The target is a nucleotide-binding domain-containing protein from Streptococcus, and the sequence here may be just one domain of it.

Target sequence: MIKDVSIKTSYLHKGFRWKDIKSGTILNKHGSLKFEVQASGLQDYDIWWQVTNTGREAELANSLRGDFYGSELVEGRRVRKESTLYTGRHYVEAYLVKNGVCYGKSNPFEIIITDKFSIDFVR

The binder is a 71-residue minibinder, starting from this sequence: MPRGLTSAQAFRRFSRRYLRIRRRRRRGLPATSPAHRAFLDFLFDQLENGGPDRLVDPAKLAARDRAFAAD

Modelled complex:
Amino acid sequence: MIKDVSIKTSYLHKGFRWKDIKSGTILNKHGSLKFEVQASGLQDYDIWWQVTNTGREAELANSLRGDFYGSELVEGRRVRKESTLYTGRHYVEAYLVKNGVCYGKSNPFEIIITDKFSIDFVR
Amino acid sequence: MPRGLTSAQAFRRFSRRYLRIRRRRRRGLPATSPAHRAFLDFLFDQLENGGPDRLVDPAKLAARDRAFAAD
């Protein structure tokens, strides 16, 4: 069992630079996300990414829970890329698999996507 | 001759079946899918019990096989 499996996440929106974000950060639609696992001995493992979509748009699309996905290789680093397309709360989790056994899992990384700033009530 | 599956052998079976079923679904597998739940349950079992050579509980193996067959 690998103990310290975490996800480092970067966000890019409309010509700004990639910026590291924390779990639970509120983001605008139409941006890009890049996730990377941080763990000891990572090179020995395959990475299975689980993306879970929640919220009204995901519910209407019958996509309340997503599937498993692979990584892309970008400059020697294994990353998972996503776009901020649906408003709501979304979770990303990584599973570390070696020789047909899952040895590690990250905590969920939470993404909150809004279509602009939150509707602020003056009242 | 009866024989069980090791945890690693079971992973190969279930991951291949999971991916085959997933490819038929344009929008992925919903959380309520028997195959999705069975695969997640299996992954959590590996996280808790470990070991590629551990024999899988025959009752759990059969239950997961039925879940994959239901999709």
């Amino acid at each position: 069992m690998i103990k310290d499996v975490s996800i480092k996440t970067s966000y890019l929106h409309k010509g700004f630079r990639w910026k590291d974000i924390k779990s639970g950060t509120i983001l605008n639609k139409h941006g890009s996300l890049k996730f990377e696992v941080q763990a000891s001995g990572l090179q020995d493992y395959d990475i299975w990414w689980q993306v879970t979509n929640t919220g009204r748009e995901a519910e209407l699309a019958n996509s309340l829970r997503g599937d498993f996905y692979g990584s892309e290789l970008v400059e020697g680093r294994r990353v998972r890329k996503e776009s901020t397309l649906y408003t709501g709360r979304h979770y990303v989790e990584a599973y570390l698999v070696k020789n047909g056994v899952c040895y590690g899992k990250s905590n969920p990384f939470e993404i909150i996507i809004t279509d602009k700033f939150s509707i602020d009530f003056v009242r | 001759m009866p024989r069980g599956l090791t945890s690693a052998q079971a992973f190969r079976r279930f991951s291949r079946r999971y991916l085959r079923i997933r490819r038929r679904r344009r929008r992925g597998l919903p959380a309520t899918s028997p195959a999705h739940r069975a695969f997640l349950d299996f992954l959590f079992d590996q996280l808790e019990n470990g070991g590629p050579d551990r024999l899988v509980d025959p009752a759990k193996l059969a239950a997961r096989d039925r879940a994959f067959a239901a999709d």

The site is a face of strands bearing the target's Trp48, Phe68 and Tyr95, bordered by loops around Gly66 and Gly100. The binder meets it mainly with two helices and the loop between them. All structures and binding effects described here are computed, not measured. Each step alters the running best, which at first is the starting design.

After R27I and L40F, how well does this binder bind? Probably far less well than before. The binder's loop residue Arg27 only grazes the target, while its Leu40, in the second helix, rests on the target's Phe68. The variant has no reliable predicted placement, so its contacts are unknown. A rigid ring may fit poorly at position 40, but the two substitutions cannot be judged separately.

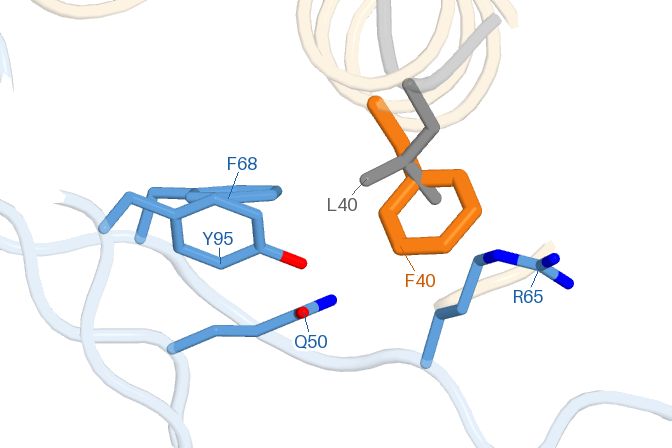
L40F is shown near the target's Gln50, Arg65, Phe68 and Tyr95, with the old side chain gray, the new one orange and target residues blue. Dashes in these pictures mark polar contacts in a single prediction; the text follows the consensus of the predictions, so the two can differ.

Is the variant with A31R and H36Y a poorer binder than the running best? No, it is predicted to be about equivalent. In the binder's loop, Arg31 keeps alanine's contact with the target's Arg65 and adds Thr52. In the second helix, Tyr36 lies against the target's Phe68 as histidine does, also touches Gly66 and Asp67, and hydrogen bonds to Gln50. The binder's Leu29 gains a backbone hydrogen bond with the target's Gly66. These extra contacts bring no clear benefit, and the pair is not kept.

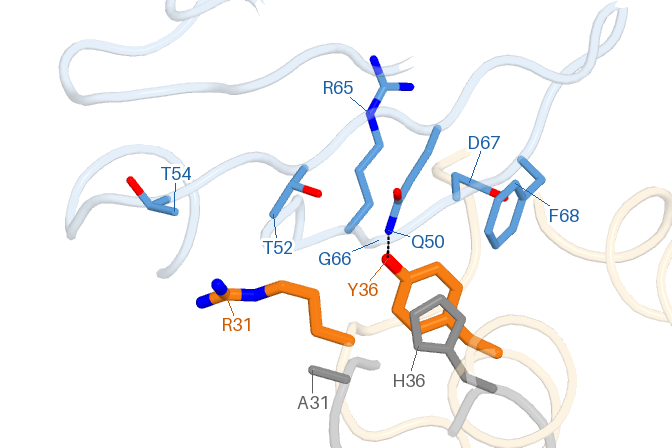
H36Y and A31R are shown near the target's Gln50, Thr52, Arg65 and Phe68.

Is the Q46L variant likely to gain or lose affinity? It is likely to lose a great deal. The binder's Gln46, in the second helix, lies against the target's Val101 and hydrogen bonds to the backbone of Gly100 and Cys102. Leucine's side chain cannot make such bonds, and no dependable complex emerges. The glutamine amide appears to anchor the helix at this edge of the site.

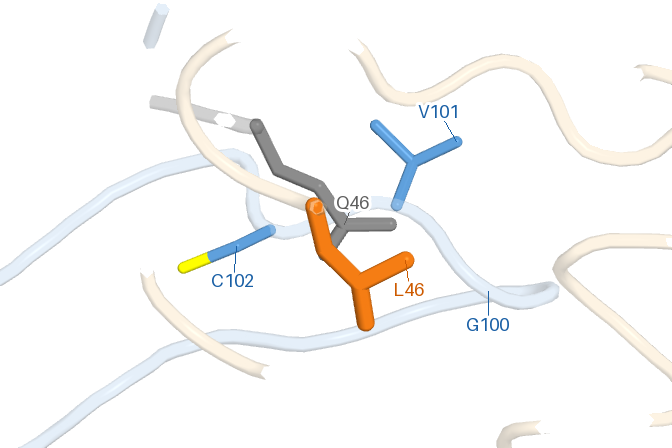
Q46L is shown beside the target's Gly100, Val101 and Cys102.

How well does the binder bind after L19P and A31F? Probably much less well, with no clear docking arrangement. In the running best, Leu19 of the first helix presses on the target's Trp48, and the binder's Ala31 touches the target's Arg65. Proline lacks the backbone NH that a helix needs, making it the likelier culprit, though the phenylalanine may contribute.

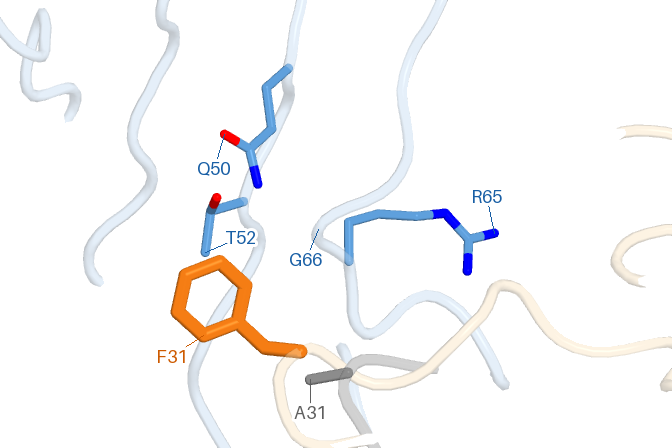
A31F is shown near the target's Gln50, Thr52, Arg65 and Gly66.

Do S15D and A31K make a poorer binder? Yes, a far poorer one is predicted, and its position on the target is uncertain. The binder's Ser15, in the first helix, sits against the target's Trp48, where a charged aspartate could be costly to bury. Lys31 brings positive charge toward the target's Arg65, but arginine is tolerated there alongside H36Y. Suspicion therefore leans toward the aspartate, without isolating it.

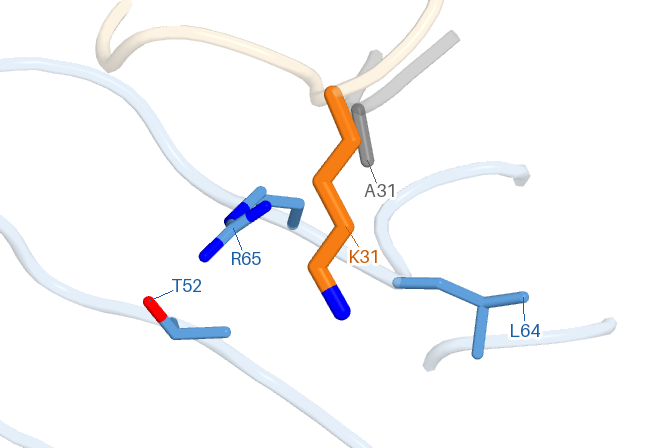
A31K is shown near the target's Thr52, Leu64 and Arg65, with the variant overlaid on the earlier design's pose.

Should affinity rise or fall with L43G and Q46M? It is expected to fall steeply, and the variant finds no convincing fit. The binder's Leu43, in the second helix, bridges the target's Phe68 and Tyr95. Glycine removes that side chain and tends to loosen helices, while methionine cannot reproduce the amide bonds of the binder's Gln46. Either loss could be enough.

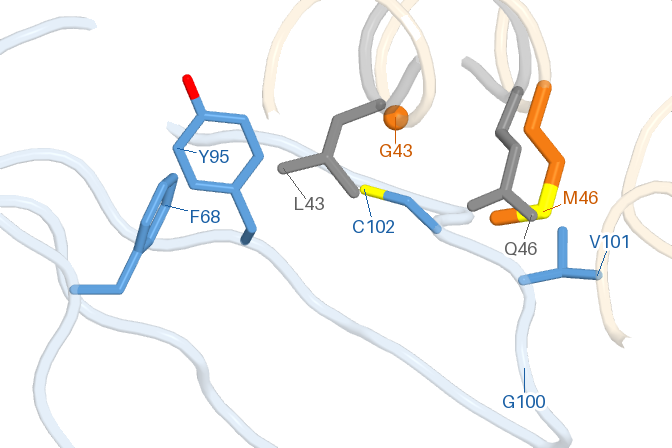
Q46M and L43G are overlaid on the earlier design's pose, near the target's Phe68, Tyr95, Gly100 and Cys102.

After L47F, how well does this binder bind? Probably far less well than before. Leu47, in the binder's second helix, nestles among the target's Met1, Tyr95, Cys102, Gly104 and Lys105. Phenylalanine is also hydrophobic, yet the variant cannot be placed with confidence. This suggests a snug hollow that takes a branched chain more readily than a broad ring.

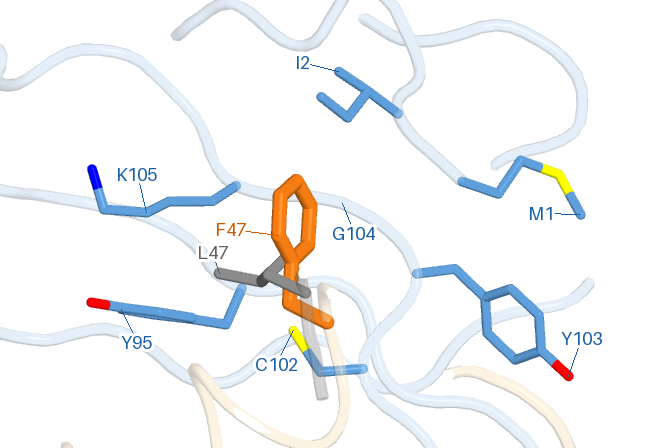
L47F is shown among the target's Met1, Tyr95, Cys102, Gly104 and Lys105.

Is the variant with F39L and L40H a poorer binder than the running best? Yes, the prediction is much poorer, with no trustworthy bound structure. The binder's Phe39, in the second helix, touches both Trp48 and Phe68 of the target, and leucine offers them less surface. Histidine puts a polar ring where the binder's Leu40 meets the target's Phe68. The blame cannot be divided between them.

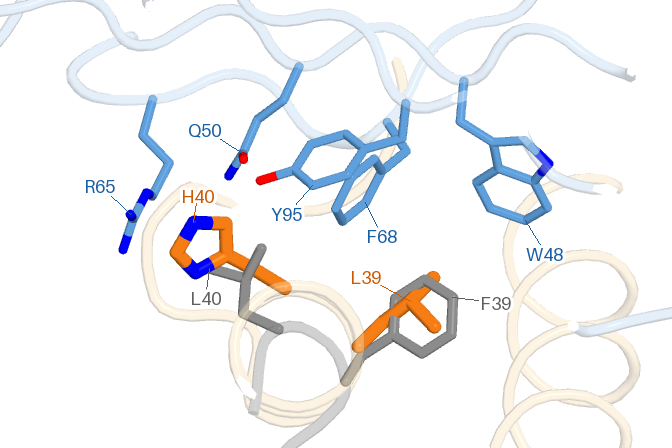
L40H and F39L are shown near the target's Trp48, Gln50, Phe68 and Tyr95.

Is the L40R variant likely to gain or lose affinity? It is likely to gain. Where leucine simply leans on the target's Phe68, arginine forms a salt bridge with Glu93 and hydrogen bonds to Gln50 and Tyr95. Elsewhere, the binder's His36 bonds to the target's Gln50 and its Phe44 meets the target's Tyr95, while its Ala31 slips off the target's Arg65. Arginine's reach to these polar partners seems to outweigh having the target's positive Lys105 nearby, and phenylalanine and histidine lack that reach. L40R is carried forward.

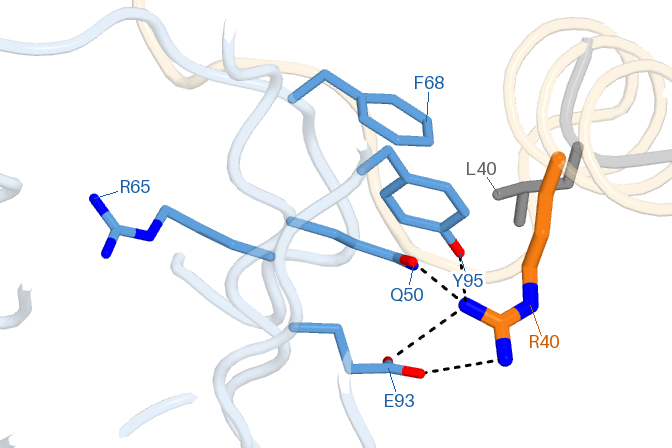
L40R is shown with the target's Gln50, Phe68, Glu93 and Tyr95.

After F44Y and Q46L, how well does the binder bind? Probably far less well, with no secure placement. The binder's Phe44, in the second helix, lies against the target's Tyr95 and Lys105, and tyrosine adds a hydroxyl there. Q46L again removes the bonds to the target's backbone. Since it is so damaging alone, this step says little about Tyr44.

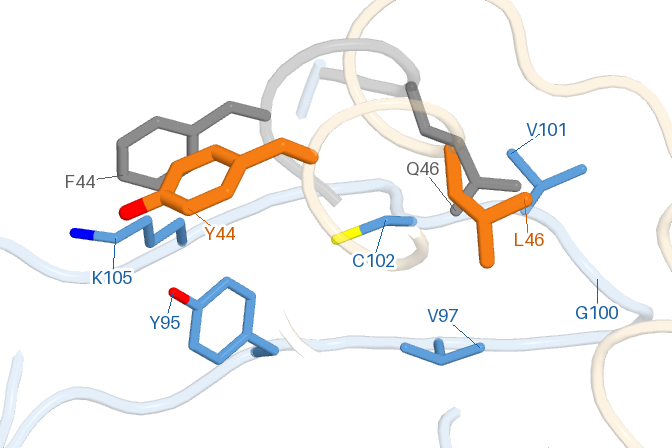
Q46L and F44Y are shown near the target's Tyr95, Gly100, Cys102 and Lys105.

Do A31S and H36N give a poorer binder? No, a better one is predicted. The binder's Ser31, like the alanine, only brushes the target. Its Asn36 gives up histidine's bond to the target's Gln50 and its packing around Phe68, but keeps a hydrogen bond to the Gly66 backbone and adds one to Asp67. The binder's Tyr18 loses its own bond to that aspartate. A compact amide may suit this target loop, though neither substitution is tested alone. Both join L40R in the running best.

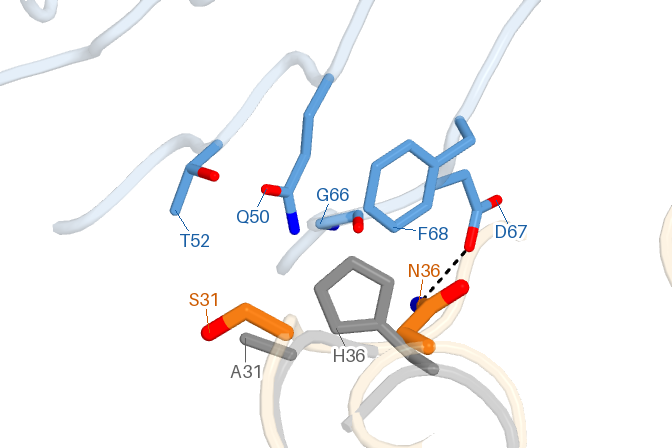
H36N and A31S are shown near the target's Gln50, Gly66, Asp67 and Phe68.

Is affinity likely to rise or fall with R22L? Likely neither; it probably holds. Arg22, in the binder's first helix, lies against the target's Asp67 and Tyr69 and hydrogen bonds to the backbone of Phe68. Leucine keeps the packing without the bond, and the binder's Tyr18 regains its bond to the target's Asp67. Packing may be enough here, or the two changes may offset each other. Arginine stays.

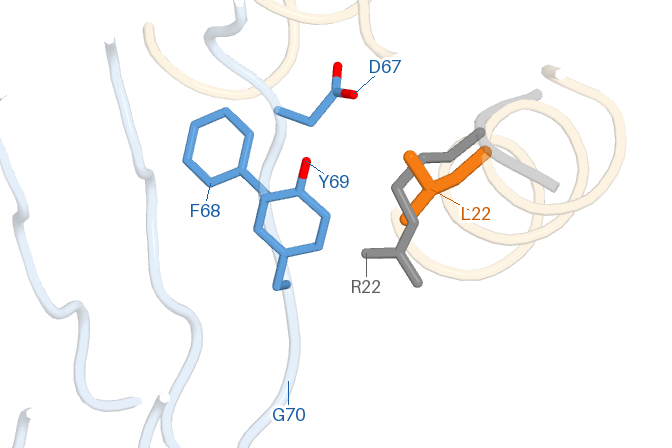
R22L is shown beside the target's Asp67, Phe68 and Tyr69.

How well does this binder bind after F39Y? Probably far less well than before. Tyrosine still touches the target's Phe68 but loses phenylalanine's contact with Trp48. The binder's first helix also loses contacts, Ala8 with the target's Gly100 and Ser15 with its Trp48. The added hydroxyl seems to fit badly in this nonpolar cluster, disturbing how both helices sit.

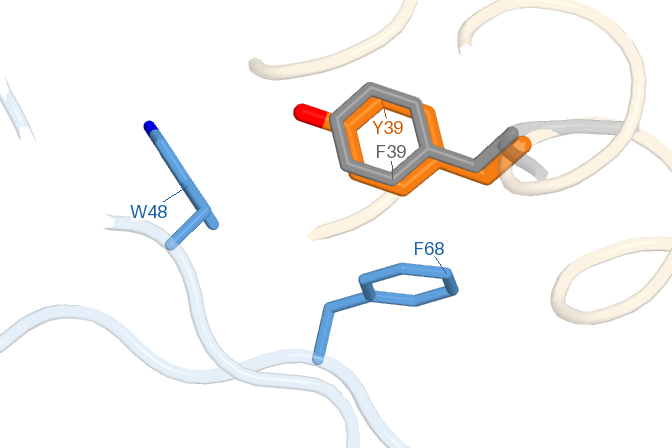
F39Y is shown against the target's Trp48 and Phe68.

Is the R27W variant a poorer binder than the running best? No, it is modelled as roughly equivalent. The binder's Arg27 now hydrogen bonds to the target's Ser63, whereas tryptophan merely skims Arg65. That peripheral bond appears dispensable, which hints that L40F is the more harmful partner in the earlier pairing with R27I. The substitution is not adopted.

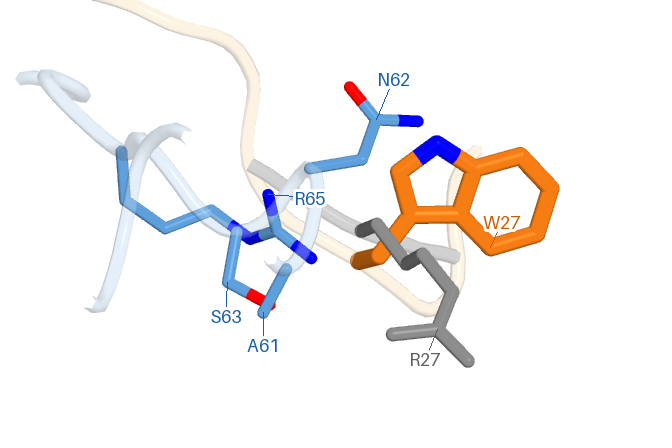
R27W is shown near the target's Ala61, Asn62, Ser63 and Arg65.

Is the L43D variant likely to gain or lose affinity? It is likely to lose heavily, and no credible complex is predicted. Aspartate puts a short, charged side chain where the binder's leucine covers the target's Phe68 and Tyr95. Like glycine, it cannot supply the hydrophobic surface these rings seem to need.

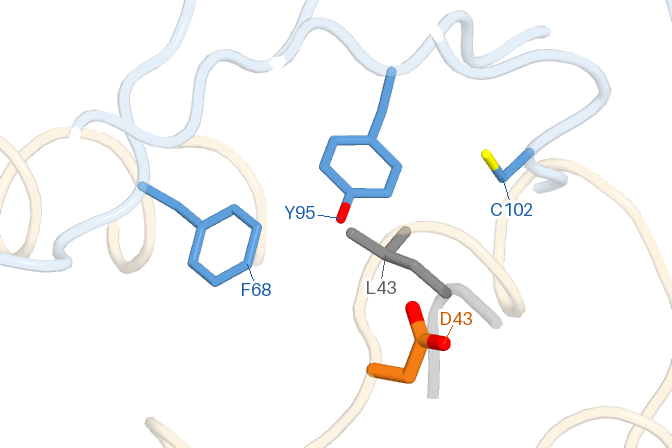
L43D is overlaid on the earlier design's pose, beside the target's Phe68, Tyr95 and Cys102.

After N36K, how well does the binder bind? Probably less well than before. Lysine touches the target's Gly66 but makes neither of asparagine's hydrogen bonds, and it forms no salt bridge with Asp67. The binder's Leu29 also loses its backbone bond with the target's Gly66, although its Tyr18 recovers the bond to the target's Asp67. Position 36 seems to reward a well-placed hydrogen bond, which asparagine, histidine and tyrosine can each supply, more than opposite charge. Asparagine stays.

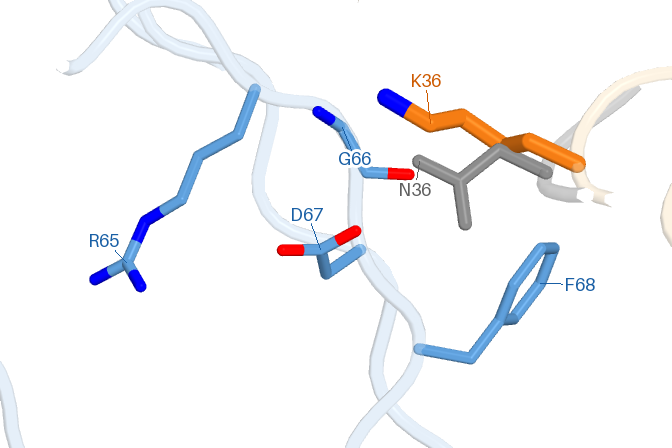
N36K is shown near the target's Arg65, Gly66, Asp67 and Phe68.

The best design overall carries A31S, H36N and L40R. It is predicted to bind far better than the starting design, with a confidently modelled interface.

Final sequence: MPRGLTSAQAFRRFSRRYLRIRRRRRRGLPSTSPANRAFRDFLFDQLENGGPDRLVDPAKLAARDRAFAAD

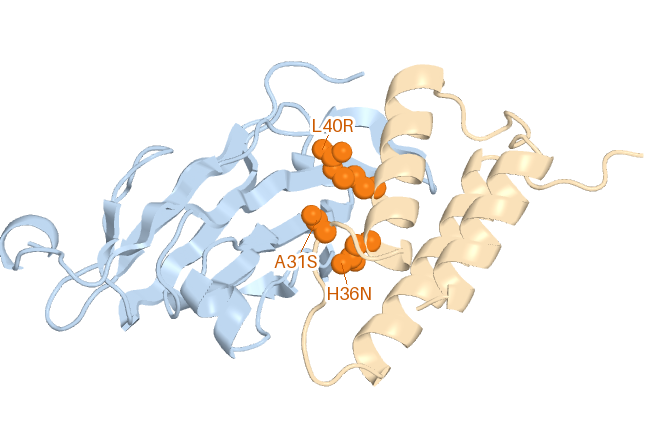
The whole final complex is shown with the target pale blue, the binder pale orange and the side chains that differ from the start as orange spheres.

For this target, the predictions favor a closely fitted hydrophobic core on the binder's second helix: Phe39 against the target's Trp48 and Phe68, Leu43 across its Phe68 and Tyr95, and Leu47 in the hollow by its Cys102. The binder's Phe11, Ser15 and Leu19 cover the target's Trp48 from the first helix, though none is tested alone. Around this core, the predictions favor polar side chains with specific partners: glutamine at 46 for the target's Gly100 and Cys102 backbone, arginine at 40 for its Glu93, and asparagine at 36, in a design with Ser31, for its Gly66 and Asp67. Binder positions 22 and 27 look more forgiving. The predictions argue against a hydroxyl on the ring at 39, charge at 43, a ring at 47, a nonpolar residue at 46 and lysine at 36. Less certainly, they also disfavor rings at 40, aspartate at 15 and proline at 19.